# Mutating a minibinder against a Clostridium DUF4367 protein

Our target was a DUF4367 domain-containing protein from Clostridium.

Target sequence: MNVSKSNEKSESNDNLDNSFGLEHSGFFIQECKIIEEVEDIINLKIDTVKVLPRGFNISNISVISNEIIQIEYSNGEDNITFRAGKDIDNISGDYNIYKIKNDVKVNGIDVDLEGNNEKVFNLAGWKKESISYSISATNGIDEDEMLNMIKSIV

Starting binder sequence: MRSVEEVLKEAKELAENLDEEYKEFILEILEKPAKKGDVIALLAILELLEIAEKHGPEVFREALNKIKESKNLDYVEMDRIFQKAAR

The two are predicted to dock like this:
Amino acid sequence: MNVSKSNEKSESNDNLDNSFGLEHSGFFIQECKIIEEVEDIINLKIDTVKVLPRGFNISNISVISNEIIQIEYSNGEDNITFRAGKDIDNISGDYNIYKIKNDVKVNGIDVDLEGNNEKVFNLAGWKKESISYSISATNGIDEDEMLNMIKSIV
Amino acid sequence: MRSVEEVLKEAKELAENLDEEYKEFILEILEKPAKKGDVIALLAILELLEIAEKHGPEVFREALNKIKESKNLDYVEMDRIFQKAAR
Repeated sequence: MNVSKSNEKSESNDNLDNSFGLEHSGFFIQECKIIEEVEDIINLKIDTVKVLPRGFNISNISVISNEIIQIEYSNGEDNITFRAGKDIDNISGDYNIYKIKNDVKVNGIDVDLEGNNEKVFNLAGWKKESISYSISATNGIDEDEMLNMIKSIV
Repeated sequence: MRSVEEVLKEAKELAENLDEEYKEFILEILEKPAKKGDVIALLAILELLEIAEKHGPEVFREALNKIKESKNLDYVEMDRIFQKAAR
């Protein structure tokens, strides 16, 4: 078991089962080959992105700490990251401060958009049926492209 | 699962091994996840610090600079930058 007791820091005096993902106290990323593997690990069926900006394809599928599904897309130059997890605040893990915040409604779902330039957004977030979702991109995504991606999920 | 207080304490102790400007940066990025109780984000930052301690903090100077300059505080992306530097 790798879940440590709250003692002095260094050596893990962990005496819990380390095969139980829910009780793992560490940060780790588990890469998967297909989406079904991540859904099996977290025991959750999620809606995933079905429409991508031109040239983007899946580049990585993973699970973060047995709780968060992560799918990365790349066109060779830029990266787009999709995350989903059950009832997780700030699912994106993005704590940057963005200058522009817009709230929009997509297919009846309230979506928060954030970015530093008009009509170009680095982060989108929403929640549906206790599942938190985010789409993020370091270099930003045009508003229309972001909305198309979100519409394909919701 | 470990408490916010436990993880934060460990992260601060390891940050002492960094040059002052990087220590200040680490303390800054811990603040918001800690206030929000985001243990996964805190653990991700702790992992960075453990990697730096294991390999020598100076080995990661370029990685830390990249993270500071990128204005991207996504802790998963930061972890990947560190993992590449550790190879």

Every structure and binding outcome here was computed rather than measured.

## 1. K32L/I40Q

We began with K32L/I40Q. The binder's Lys32, in helix 2, lay against target Tyr95 and Ile97, while its Ile40, in helix 3, met target Phe27, Glu67 and Ile68.

The predicted effect on affinity was severely detrimental, so the starting design remained our template, the best design so far. No reliable pose emerged. A polar glutamine may have suited the greasy patch around Phe27 poorly, but either mutation could have been responsible.

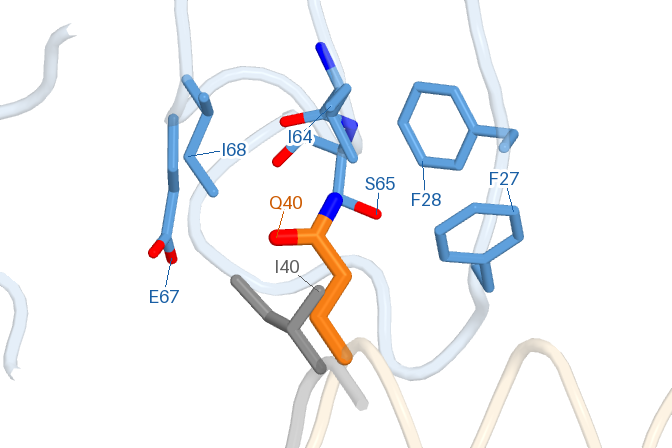
I40Q, overlaid on the earlier pose near target Phe27, Glu67 and Ile68, with the old side chain gray, the new one orange and target residues blue. Only one of the repeated predictions is pictured each time, with dashes for its possible hydrogen bonds; the text goes by what most predictions agree on, which may be fewer bonds.

## 2. K32R/E50F/K71G

Next came K32R/E50F/K71G. Lys32 touched target Tyr95 and Ile97, Glu50 in helix 3 had no lasting partner, and the loop backbone at Lys71 hydrogen-bonded to target Asn96.

The effect on predicted binding was favorable, and this mutant became the template. Arg32 kept its neighbors and added a hydrogen bond to the Tyr95 backbone. Phe50 covered target Glu23, His24 and Ser25, and binder Glu47 gained hydrogen bonds to the latter two. These additions probably outweighed the bond lost at Gly71.

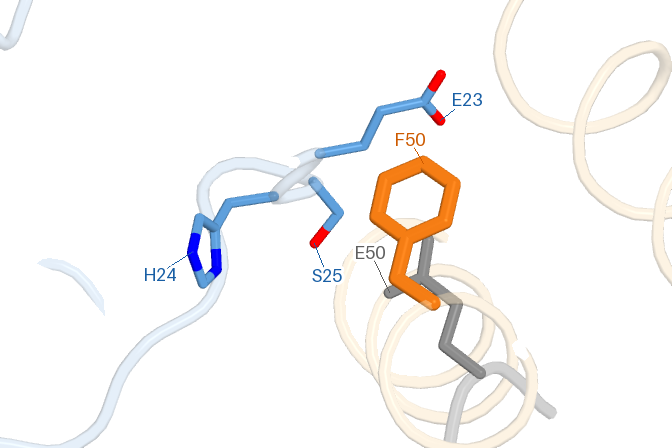
E50F beside target Glu23, His24 and Ser25.

## 3. L43H/V76A

L43H/V76A changed Leu43 in helix 3, which touched and hydrogen-bonded to target Ser25, and Val76 in helix 5, which rested on target Ile29 and Ile64.

Introduced into the template, the pair produced a predicted loss in binding and was dropped. His43 kept its contacts and added a bond to the Ser25 backbone, but Ala76 only grazed target Ile29 and Gln70. Lost hydrophobic packing seemed the likelier cause.

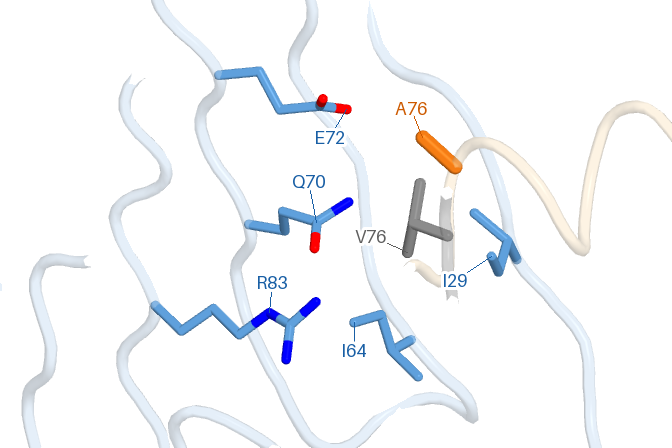
V76A with target Ile29, Ile64 and Gln70.

## 4. P33W/L46Y

In P33W/L46Y, aromatic rings replaced Pro33, which sat against target Tyr95 from helix 2, and Leu46, which met target Ser25 from helix 3.

Following these mutations, the target was expected to be bound far worse than by the template. Trp33 still reached Tyr95, but the binder shifted, Tyr46 merely brushed target His24, and binder Phe50 left Ser25. The rings may have been too bulky for the earlier fit.

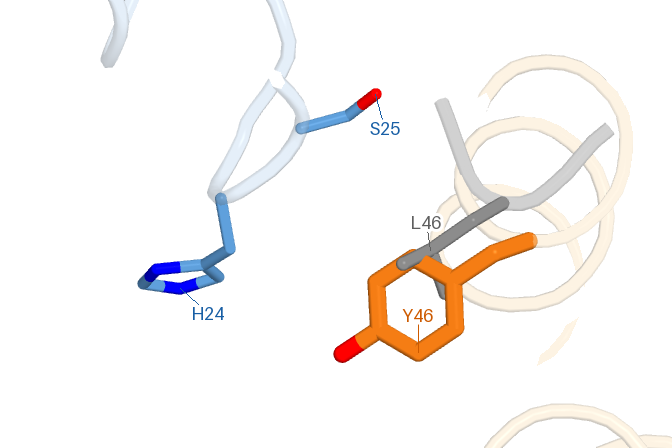
L46Y near target His24 and Ser25.

## 5. I45L/D79Y

I45L/D79Y altered Ile45, a helix 3 residue without a stable target contact, and Asp79, which lay against target Phe27 from helix 5.

This mutant seemed, by prediction, to bind more strongly than the template, and replaced it. Leu45 remained unengaged, while Tyr79 spanned target Phe27 and Ile29. An aromatic ring plausibly suited that hydrophobic surface better than a carboxylate. Binder Lys36 and Leu73 also gained bonds from their backbones to target Asn90 and Asn96, respectively.

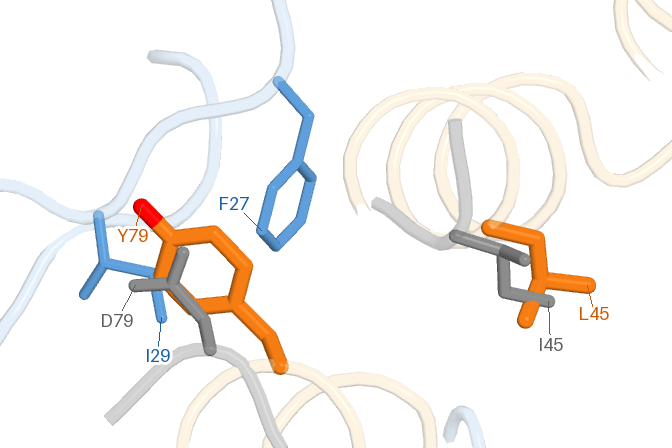
D79Y and I45L with target Phe27 and Ile29.

## 6. D38A/L46A/V76Y

Before D38A/L46A/V76Y, the binder's loop residue Asp38 hydrogen-bonded to target Tyr95, Leu46 touched target Ser25, and Val76 met target Ile29 and Arg83.

In the model, these mutations rendered the binder far less sticky. Both alanines scarcely reached the target, while Tyr76 lay on target Ile29 and Gln70. Binder Arg32, Ile40 and Glu47 lost contacts too, suggesting that the trimming, the added bulk, or both had loosened the wider interface.

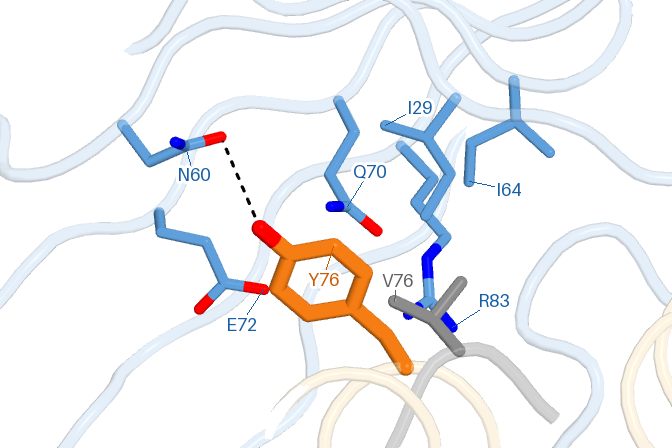
V76Y among target Ile29, Gln70 and Arg83.

## 7. F50Y/K54E/D74K

We turned to F50Y/K54E/D74K. Phe50 covered target Leu22 through Ser25, Lys54 in helix 3 had no regular partner, and loop residue Asp74 formed a salt bridge with target Arg83.

The computed effect on affinity was detrimental. Tyr50 gave up Leu22, which Glu54 now touched. Lys74 lay against target Asp94 instead of bridging to Arg83, and binder Lys36 left target Asn90. Either of those last losses could have contributed.

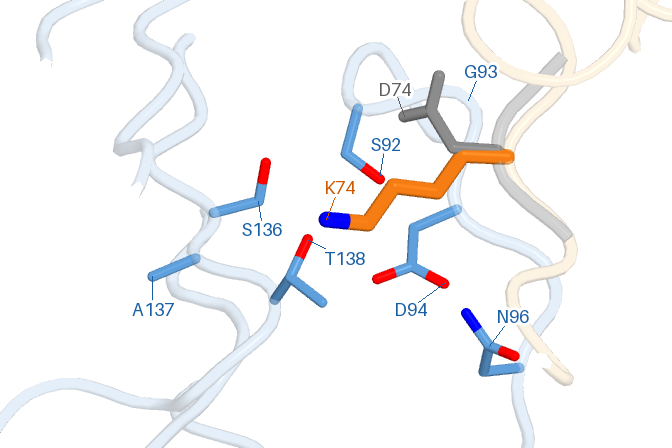
D74K near target Ser92, Gly93 and Asp94.

## 8. M1G/L43K/F50Y

M1G/L43K/F50Y involved the binder's unengaged terminal Met1, its Leu43 on target Ser25, and its Phe50 along target Leu22 through Ser25.

The effect on modelled binding was neutral, and the template stayed. Lys43 preserved leucine's contacts, perhaps because its long hydrocarbon stem packed similarly. Tyr50 touched only target Glu23 and His24. Elsewhere, a new salt bridge from binder Arg80 to target Glu31 may have helped offset lost backbone bonds at binder Leu73 and Tyr75.

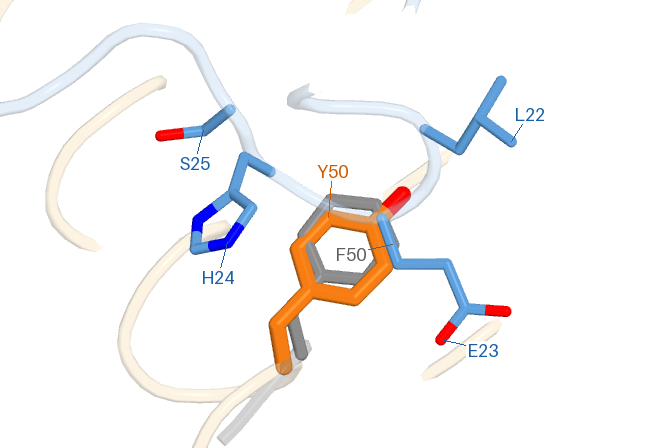
F50Y alongside target Leu22, Glu23, His24 and Ser25.

## 9. F50Y/D74K/R80K

F50Y/D74K/R80K changed the same ring on target Leu22 through Ser25, along with Asp74 and helix 5's Arg80, salt-bridged to target Arg83 and Glu72, respectively.

Placed in the template, the mutations produced a computed loss in binding. Tyr50 added a bond to the Leu22 backbone and Lys80 kept its bridge, so suspicion fell on Lys74, which traded Arg83 for target Asp94. However, binder Lys36 also left target Asn90, and Val76 left target Ile29.

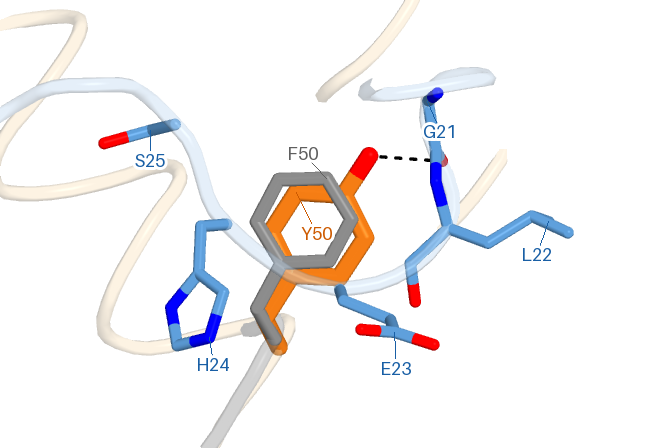
F50Y with target Gly21 through Ser25.

## 10. F50R/D74Q

With F50R/D74Q, the ring on target Leu22 through Ser25 became a charged chain, and the acid paired with target Arg83 became an amide.

After these changes, the target was predicted to be bound worse than by the template. Arg50 found no stable partner, Gln74 bonded to the backbone of target Ser92, and the pose moved. That bond apparently could not make up for the lost ring packing and salt bridge.

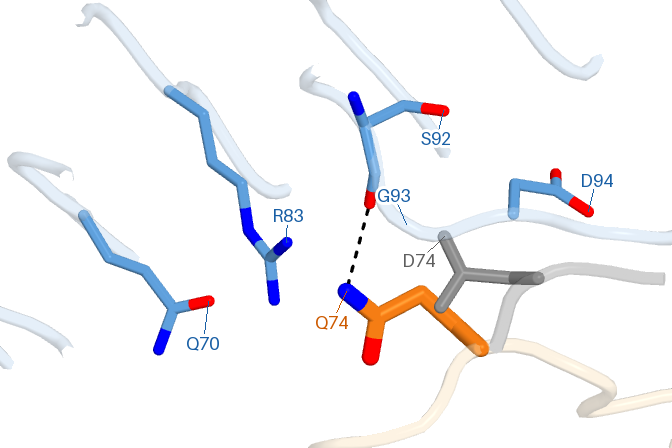
D74Q near target Arg83, Ser92, Gly93 and Asp94.

## 11. L14K/G37N

L14K/G37N changed Leu14 in helix 1 and Gly37 in the loop after helix 2. Neither touched the target consistently.

The mutant appeared in the calculation to bind more strongly than the template, and was carried forward. Neither new residue made a lasting contact. Binder Ala41 settled against target Tyr95, while binder Glu53 approached the like-charged target Glu23. The contacts did not readily explain the gain.

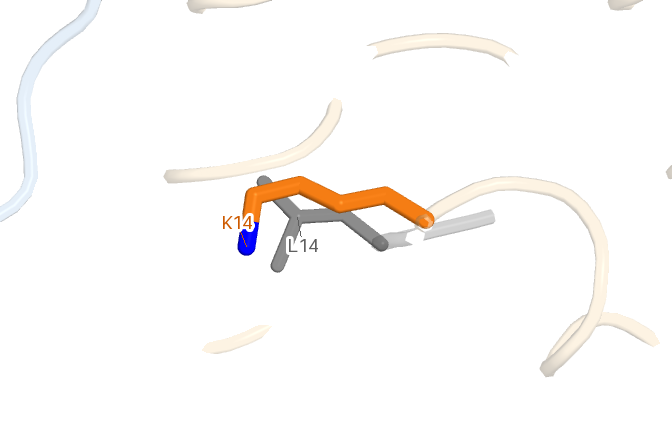
L14K, with no target residue close enough to be drawn.

## 12. A41I/L43Y

A41I/L43Y enlarged two helix 3 residues: Ala41, against target Tyr95, and Leu43, against target Ser25.

The pair made the binder far less sticky in the prediction. Both kept their partners, and Ile41 also reached target Gly93, but binder Lys36 lost target Asn90. Extra bulk may have strained the fit, although the contacts hardly accounted for so large a drop.

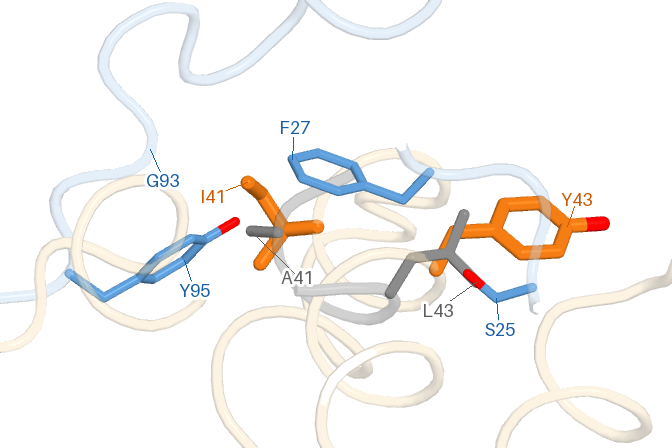
L43Y and A41I with target Ser25, Phe27, Gly93 and Tyr95.

## 13. R2W/L73V

R2W/L73V affected two binder loops. Arg2 hydrogen-bonded to the backbone of target Ser25. Leu73 rested on target Asn96 and bonded through its backbone to target Tyr95 and Asn96.

The expected effect on affinity was strongly detrimental. Trp2 lay on target Leu22 instead, while Val73 only skimmed the target. Valine branches close to the backbone and may have disturbed its bonding geometry, though the loss of Arg2 could also have mattered.

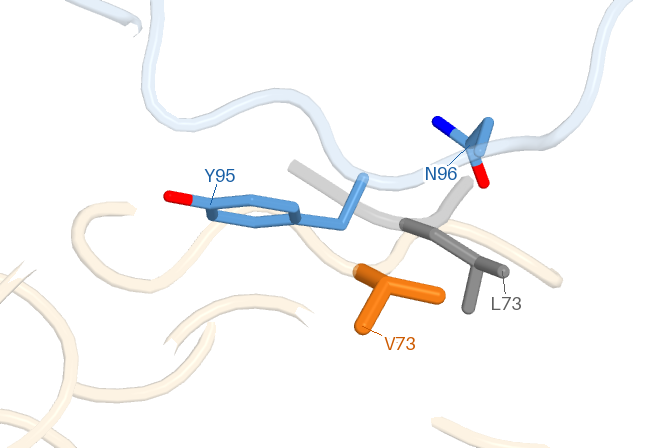
L73V beside target Tyr95 and Asn96.

## 14. D38G/D74A

D38G/D74A removed two loop carboxylates, that of Asp38, hydrogen-bonded to target Tyr95, and that of Asp74, paired with target Arg83.

Their effect on predicted binding was highly unfavorable. Gly38 hardly reached Tyr95, and Ala74 just brushed target Gly93. Losing both polar anchors was the likely reason, and new hydrogen bonds from binder Asn37 and Asn72 evidently did not compensate.

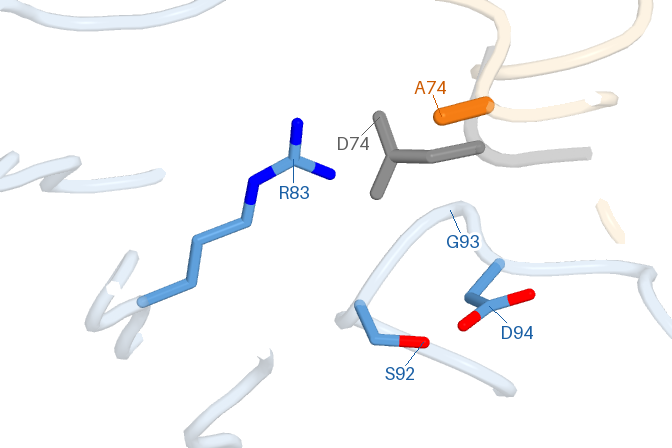
D74A with target Arg83, Ser92, Gly93 and Asp94.

## 15. M1G/P33A/A41G

In M1G/P33A/A41G, three binder residues shrank. Met1 had grazed target Glu67, while Pro33 and Ala41 had both leaned on target Tyr95.

Introduced into the template, the mutations produced a predicted gain in binding and were kept. Gly1 was free, Ala33 still met Tyr95, and Gly41 lightly touched it. The binder's own Ile29 now reached that tyrosine, its Asn37 bonded to target Asp89, and its Tyr75 met target Ile64. Smaller residues may have let Tyr95 nestle more closely.

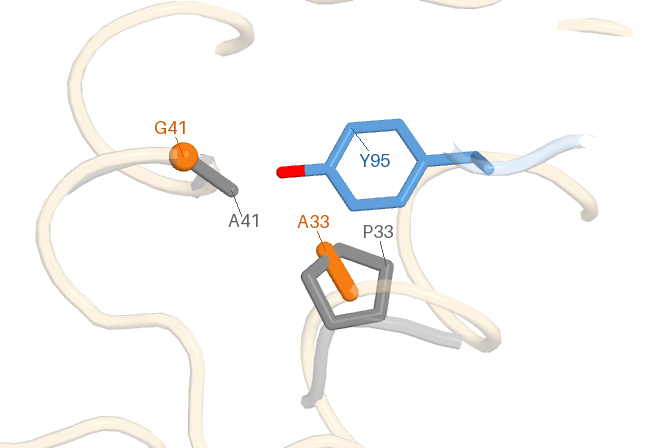
P33A and A41G around target Tyr95.

## 16. L43K/D74K

L43K/D74K put lysines in place of Leu43, on target Ser25, and Asp74, bridged to target Arg83.

Following these mutations, the target was expected to be bound about as well as by the template, which stayed. Lys43 held Ser25, and Lys74 moved to target Asp94. Binder Tyr75 now lay on and bonded to Arg83, while binder Lys36, unlike in earlier D74K mutants, held target Asn90. Such contacts may have made the salt bridge dispensable here.

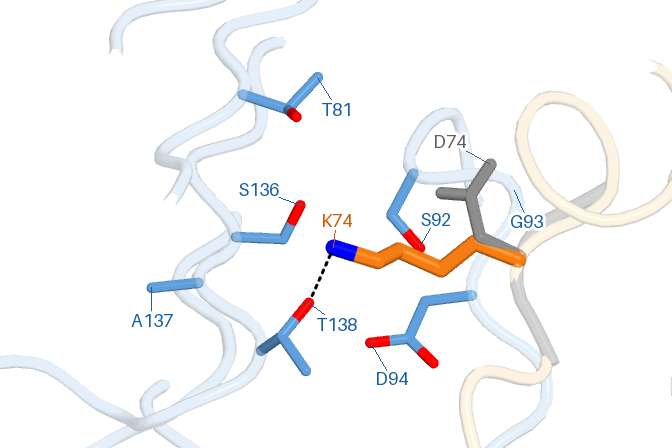
D74K near target Ser92, Gly93, Asp94 and Thr138.

## 17. K36R/K54R/R80M

Before K36R/K54R/R80M, Lys36 in helix 2 lay on target Asn90 and Tyr95, Lys54 had no persistent partner, and Arg80 paired with target Glu72.

This mutant seemed, as modelled, to bind about as strongly as the template and was not kept. Arg36 added bonds to the target backbone at Asp94 and Asn96, as did Arg54 at Glu23. Met80 lost the salt bridge and only grazed target Ile29, so gains and losses perhaps cancelled.

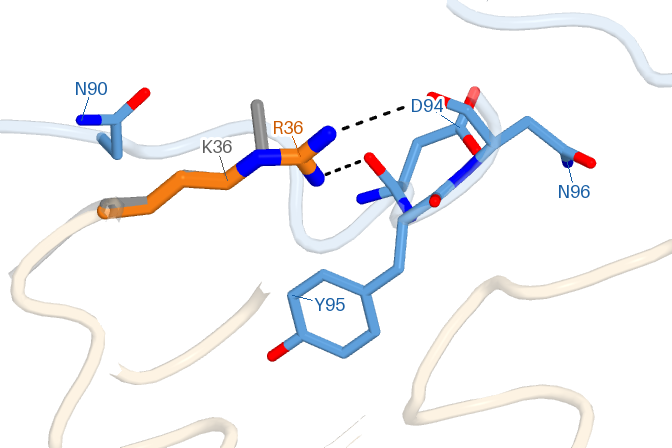
K36R with target Asn90, Asp94, Tyr95 and Asn96.

## What this target wanted from a binder

The best design was mutant 15, predicted to bind far better than the start. It carried M1G/L14K/K32R/P33A/G37N/A41G/I45L/E50F/K71G/D79Y.

Final binder sequence: GRSVEEVLKEAKEKAENLDEEYKEFILEILERAAKKNDVIGLLALLELLFIAEKHGPEVFREALNKIKESGNLDYVEMYRIFQKAAR

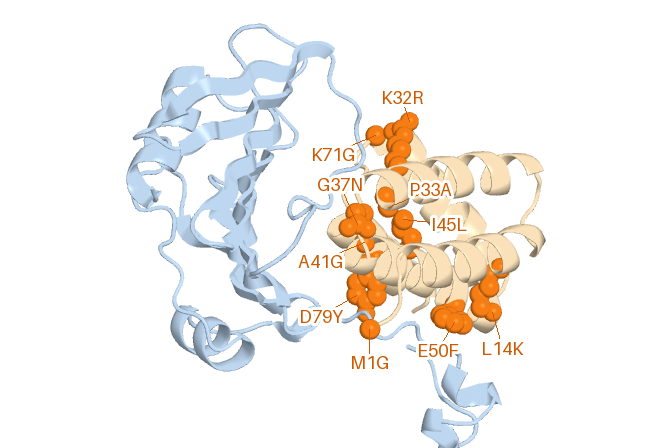
The final complex, with the target pale blue, the binder pale orange and side chains that differ from the start as orange spheres.

Because mutations always came in groups, the lessons for single positions remained inferences. Around target Tyr95, the predictions favored small binder residues at 33 and 41, with hydrogen bonds from Arg32, Asp38 and the Leu73 backbone. Over target Phe27, Ile29, Ile64 and Ile68, they favored hydrophobic or aromatic cover from binder Ile40, Tyr75, Val76 and Tyr79. Along target Glu23 through Ser25, they favored an aromatic ring at binder position 50 beside the hydrogen-bonding Glu47, and tolerated lysine at 43.

The salt bridges from binder Asp74 and Arg80 looked worth keeping, although each could be lost without predicted cost when other contacts formed. The predictions went against mutants that crowded positions 33 or 41, put a ring at 43, made 40 polar, resized Leu46 or Val76, or shortened Asp38 or Leu73.